The target is the bacterial RNA-binding protein KhpA.

Target sequence: MMEELVRHLVEPIVQHPEAVSIQTIEGEAAIMLELVVHPDDRERIADDKNKTLRSIRTILSAAAGRQAATLDLVEAHGHGAEE

Starting minibinder sequence: RRRRRRGVVGFLEELVEVAEIQLEARRRRWSPATRRRGEARFAELERILRDFKRYARESDPAARRRWRALQVRLVRRLYDFFEFLFENQ

Predicted complex (target, then binder):
Amino acid sequence: MMEELVRHLVEPIVQHPEAVSIQTIEGEAAIMLELVVHPDDRERIADDKNKTLRSIRTILSAAAGRQAATLDLVEAHGHGAEE
Amino acid sequence: RRRRRRGVVGFLEELVEVAEIQLEARRRRWSPATRRRGEARFAELERILRDFKRYARESDPAARRRWRALQVRLVRRLYDFFEFLFENQ
């Protein structure tokens, strides 16, 4: 649910929706979401002091209710390769 | 067939419902000017959602283009609304 929420919020506003990737890390107390976008879109999302990212976080907080949820915009290094 | 589907229409409907709940939770604490702005922003969300849903069932190319434009507009207005909430707790 939280991954789909972020995906549906981000894909319509980026130039490269095919590059949108979200990794969900579920802990006991919180869900942590890591968002990767195309470098051009990353710059646009960071524009205006991360106002877009702050809005997504506010929506996540409202939709999550009592469950803690966080979102970070991360670099697309390694493609999740951790070997 | 709403039960089987988690399409973008149902998802955006839920977000507008969340926005309404957030408006209702806050508007009594707001000044009259702030309340008026919040209510106007929410009314815009509902209007765009209504148009978005109307075009979502049409397959003709012009209607599909308008549907996608409305999706972008609705998402942008959702961002604006929740930023407004953040600034006016």

All structures and binding outcomes here are computed predictions, not experimental measurements.

Does the mutant carrying V18W and V72D gain or lose affinity for the target? It is predicted to lose a great deal, so the starting design remains the incumbent, the best design so far. Before the changes, binder Val18 on helix 1 rests against target Ala62, and binder Val72 on helix 3 just grazes target Pro12. The mutant cannot be placed reliably on the target. Tryptophan may be too bulky, or aspartate too polar, but their effects cannot be separated.

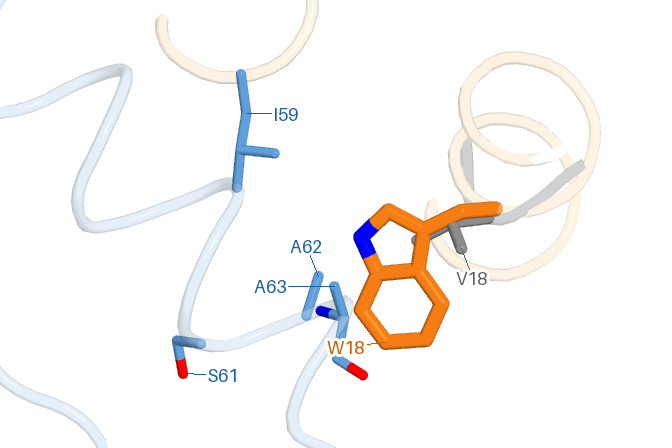
V18W laid onto the earlier design's pose, with the old side chain gray, the new one orange and target Ile59, Ser61, Ala62 and Ala63 blue. In every panel, a dashed line is a polar contact in that particular model; the discussion ignores those that don't recur across predictions.

Does E83L make the binder–target association less stable? Yes, the modelled association is far less stable, and the change is dropped. Binder Glu83, on helix 3, lies against target Lys51 and forms a salt bridge with target Arg54. With leucine, no dependable binding arrangement emerges, plausibly because a hydrocarbon side chain offers this positively charged patch no polar partner.

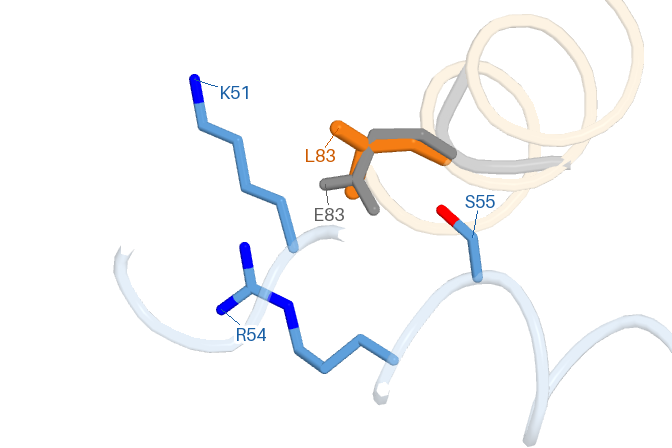
E83L beside target Lys51, Arg54 and Ser55.

Is Y79K bad news for binding? Yes, it is predicted to be very bad news, and the incumbent stays. Binder Tyr79, on helix 3, hydrogen-bonds to the backbone of target Leu9 and nestles among target Leu9, Ile13, Ser55, Ile56 and Ile59. The mutant's placement is uncertain, but burying a charge in such a largely nonpolar pocket is probably costly.

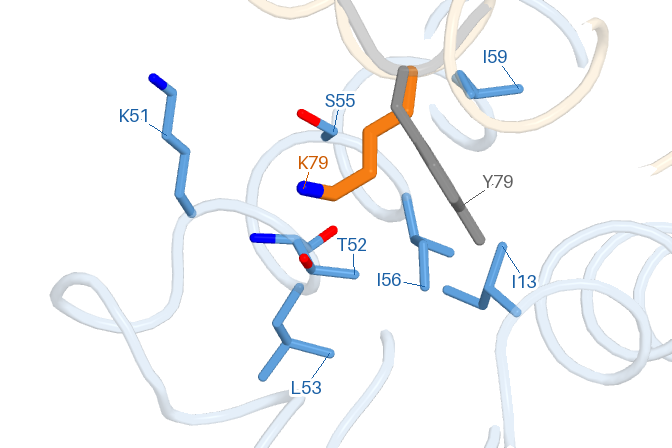
Y79K laid onto the earlier design's pose, near target Ile13, Ser55, Ile56 and Ile59.

Would R76V with F86L be a step backward? Yes, computed binding worsens, and neither change is kept. On binder helix 3, Arg76 leans on target Ile13, which the shorter valine hardly reaches. Binder Leu86 keeps phenylalanine's contact with target Arg54 and adds target Thr58. Poorer coverage of Ile13 could explain the loss, although neither change is tested alone.

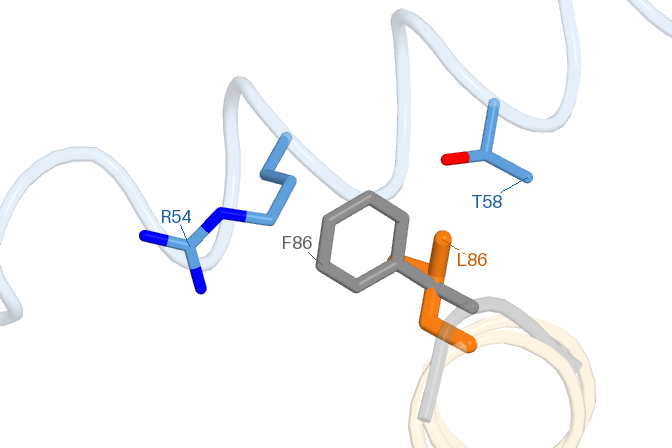
F86L beside target Arg54 and Thr58.

If L78M goes into the binder, is the complex more or less stable? It is predicted to be about equally stable, so the incumbent holds. At this helix 3 position, leucine and methionine alike only brush target Ile59, which may be why the swap matters little. Binder Leu15 loses its contact with Ile59 at no evident cost.

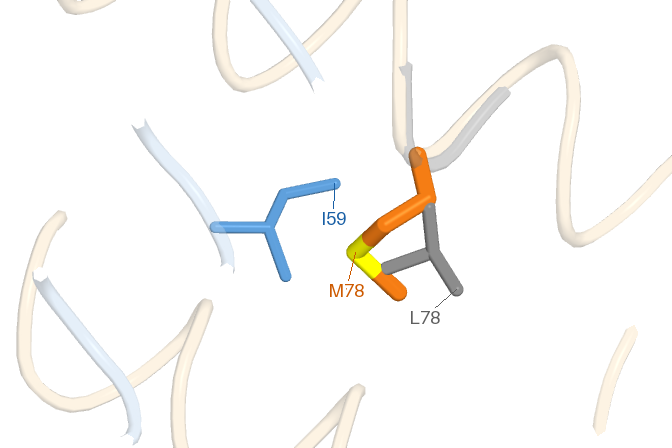
L78M beside target Ile59.

What is the expected outcome of V18L relative to the incumbent? Binding likely improves, and this mutant becomes the incumbent. Binder Leu18 retains valine's contact with target Ala62 and extends to target Ala63, although binder Leu15 again loses touch with target Ile59. A somewhat longer nonpolar side chain seems to cover the small alanines better.

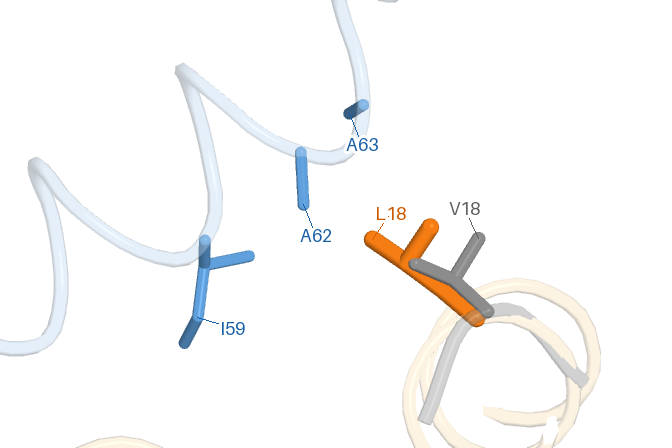
V18L beside target Ile59, Ala62 and Ala63.

Does the E83A mutant gain or lose affinity? Predicted affinity falls sharply, and the change is discarded. Alanine cannot reproduce the salt bridge from binder Glu83 to target Arg54 and has little to lay against target Lys51. No trustworthy complex results. Together with E83L, this suggests that the site needs a polar group.

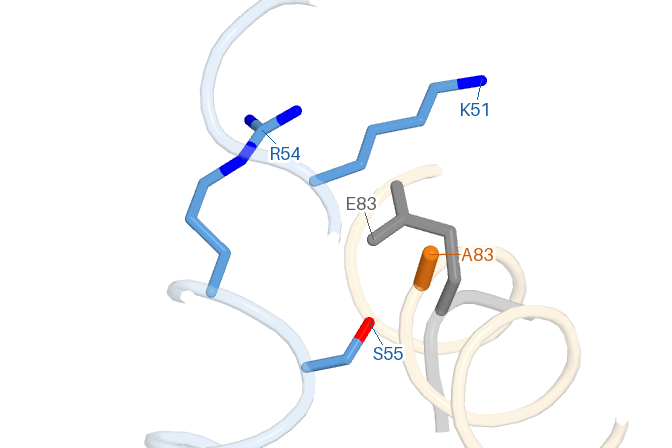
E83A beside target Lys51, Arg54 and Ser55.

Does E83W make the association less stable? Yes, far less stable in the prediction, so the binder keeps Glu83. Tryptophan offers ample surface but no side-chain oxygen to engage target Arg54, and the binding geometry is again unresolved. Bulk apparently cannot substitute for that polar pairing.

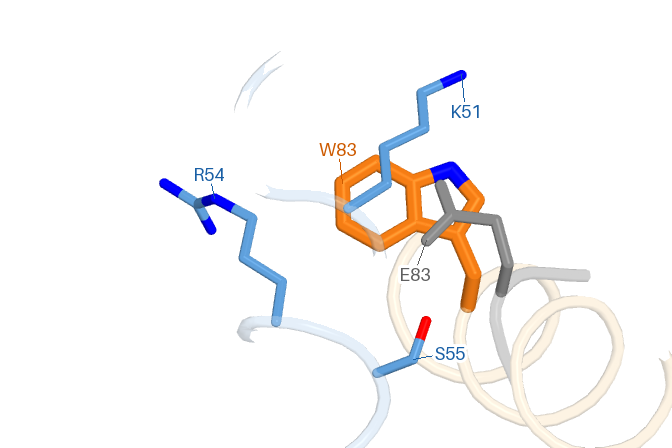
E83W beside target Lys51, Arg54 and Ser55.

Is Y79W bad news for the binder? Yes, modelled binding is much worse, and the incumbent stands. In the incumbent, binder Tyr79 retains its earlier contacts, also meets target Thr52 and makes a backbone hydrogen bond to target Ser55. The tryptophan mutant finds no convincing fit, perhaps because its double ring is too large for the pocket.

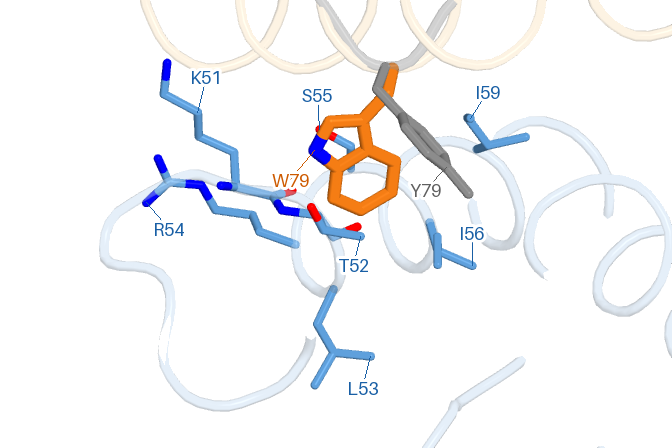
Y79W laid onto the earlier design's pose, near target Thr52, Ser55, Ile56 and Ile59.

Would Y79L be a step backward? No, it is a predicted step forward, and it joins V18L in the incumbent. Binder Leu79 keeps the backbone hydrogen bond to target Ser55 and sits against Ser55 and Ile56. It gives up tyrosine's other contacts, including the hydrogen bond to target Leu9. The contacts alone do not explain the gain, though a compact nonpolar side chain may settle in with less strain.

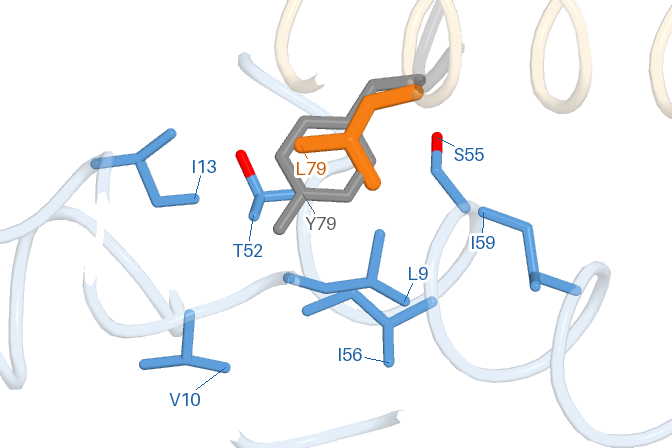
Y79L among target Leu9, Ile13, Ser55, Ile56 and Ile59.

If F82M goes in, is the complex more or less stable? The computed complex is less stable, so the change is left behind. Binder Phe82, on helix 3, covers target Thr58 and Ile59. Methionine keeps both and adds target Ser55, while binder Val75 gains target Ile13 and binder Leu78 gains target Ile59. The added contacts do not account for a loss; perhaps the rigid ring fits better than a flexible chain.

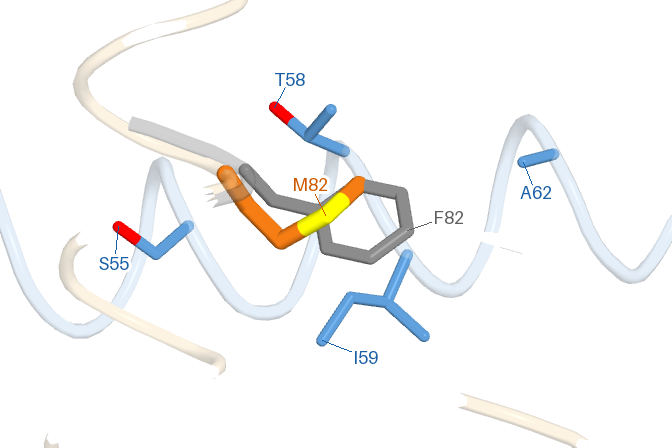
F82M beside target Ser55, Thr58, Ile59 and Ala62.

How is F86P expected to compare with the incumbent? Binding is likely impaired, and the change is rejected. Binder Phe86 lies against target Arg54, whereas proline makes no lasting contact. Binder Gln22 also loses target Ala62. Besides removing the aromatic surface, proline may disturb the end of helix 3.

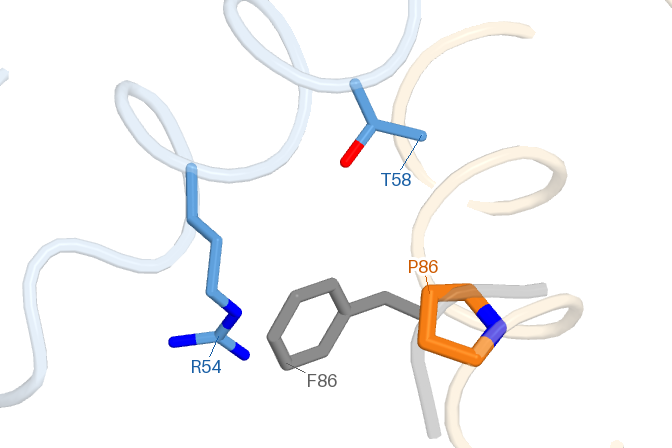
F86P beside target Arg54 and Thr58.

Does the L79K mutant gain or lose affinity? It is predicted to lose heavily, so the binder retains Leu79. Leucine fits against target Ser55 and Ile56, while lysine leaves the binder without a well-defined position. As with Y79K, the likely problem is a charge in mostly nonpolar surroundings.

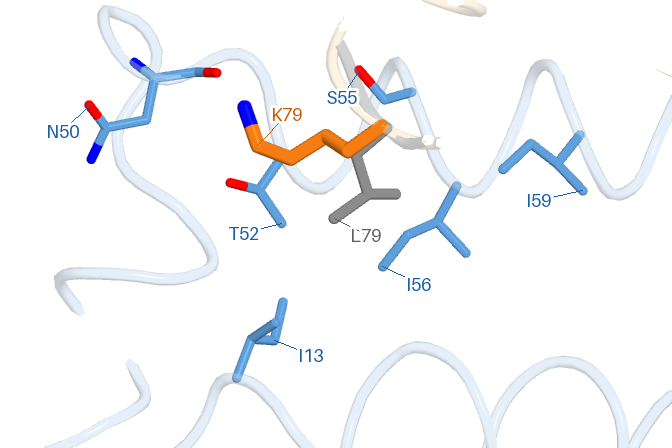
L79K laid onto the earlier design's pose, near target Ile13, Ser55, Ile56 and Ile59.

Does Q22Y make the association less stable? Yes, modelled stability drops steeply, and the incumbent is unchanged. Binder Gln22, on helix 1, touches target Ala62, and so does the tyrosine. The ring may be awkward to accommodate, but the contacts leave so large a loss unexplained.

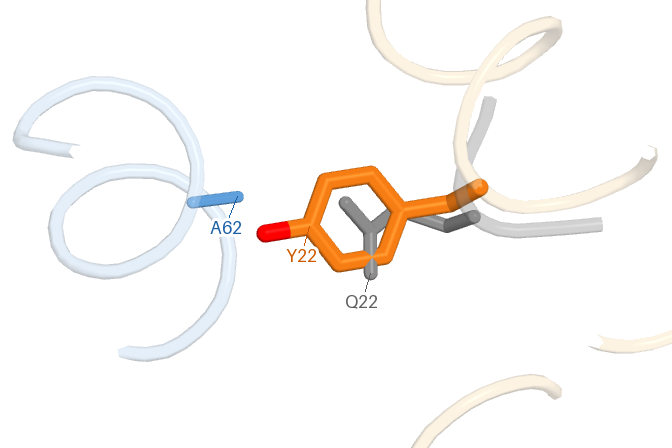
Q22Y beside target Ala62.

Is F11Q bad news for binding? No, the prediction is neither good nor bad, and the incumbent stays. Binder Phe11, on helix 1, spans target Glu4, Leu5 and His8, while glutamine reaches only His8. The ring's wider coverage therefore seems dispensable in this design.

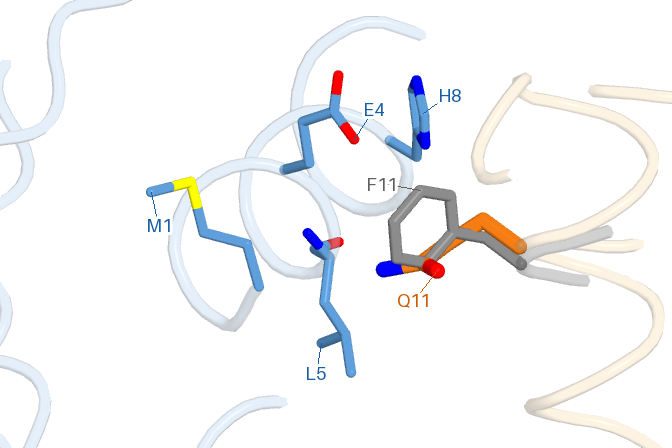
F11Q beside target Met1, Glu4, Leu5 and His8.

Would L12F with E83N be a step backward? No, predicted binding improves, and both changes enter the incumbent. On binder helix 1, Leu12 has no consistent target contact, but Phe12 reaches target His8. Binder Asn83 stays against target Lys51 and hydrogen-bonds to target Arg54, giving up glutamate's salt bridge and its hydrogen bond to target Ser55 in the previous incumbent. Binder Glu87 now forms a salt bridge with Arg54, and binder Val75 gains target Ile13. Asparagine may be tolerated because Arg54 still has polar partners, but neither change can be credited alone.

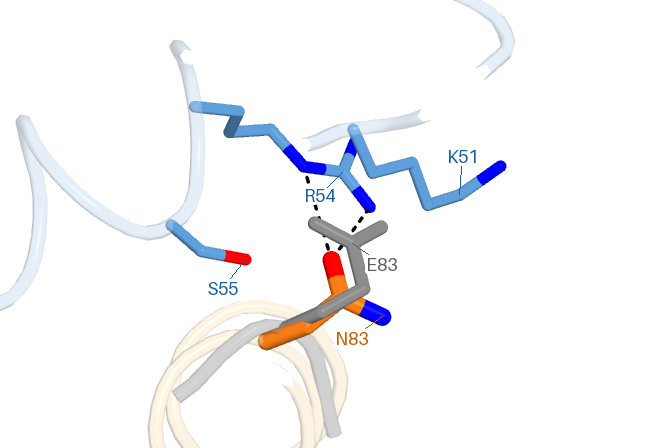
E83N beside target Lys51, Arg54 and Ser55.

If L18H and V72L go in together, is the complex more or less stable? It is computed to be much less stable, and both are dropped. Binder His18 keeps target Ala62 but loses Ala63, while binder Leu72 adds target Ile13 to valine's contact with target Pro12. Elsewhere, binder Leu15 regains target Ile59, but binder Gln22 and Arg76 lose target Ala62 and Ile13, respectively. A polar ring may suit the alanine patch poorly, though either change could be responsible.

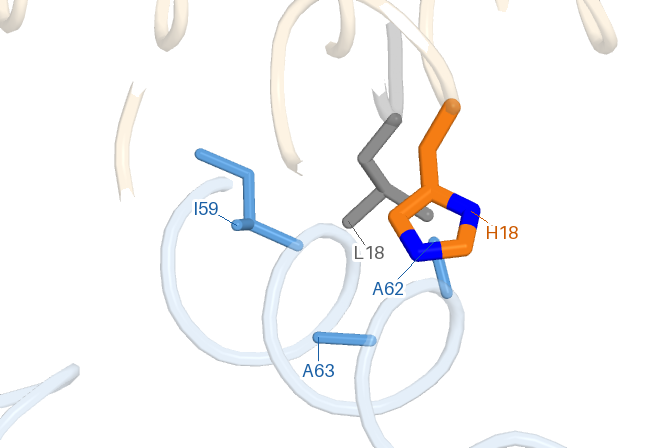
L18H beside target Ile59, Ala62 and Ala63.

The best design overall carries L12F, V18L, Y79L and E83N. It is predicted to bind far better than the starting design, and its interface is modelled with confidence.

Final sequence: RRRRRRGVVGFFEELVELAEIQLEARRRRWSPATRRRGEARFAELERILRDFKRYARESDPAARRRWRALQVRLVRRLLDFFNFLFENQ

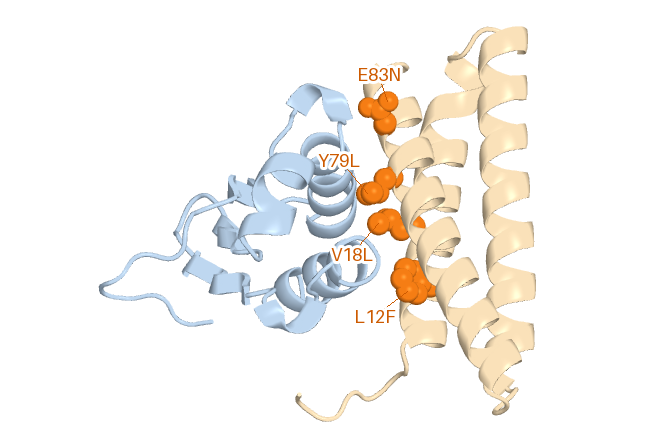
The final complex, with the target pale blue, the binder pale orange and the side chains that differ from the start as orange spheres.

For KhpA, the predictions favor well-fitted nonpolar side chains on binder helices 1 and 3, bordered by polar partners for target Arg54. Leucine is the preferred residue tested at binder position 79, by target Ser55, and at position 18, over target Ala62 and Ala63. Phenylalanine is favored at binder position 82, on target Thr58 and Ile59, and at position 86, against Arg54. Binder position 83 appears to need a hydrogen-bond acceptor: glutamate, or asparagine as tested alongside L12F, with binder Glu87 supplying the salt bridge. Binder Val75 and Arg76 cover target Ile13, and binder Phe11 and Phe12 meet target His8, although position 11 also tolerates glutamine.

In the binder, the predictions argue against lysine or tryptophan at 79, nonpolar residues at 83, tyrosine at 22, methionine at 82 and proline at 86. Tryptophan and histidine at 18 are suspect, though each is seen only with another change. They favor suitable size and chemistry over simply touching more of the target.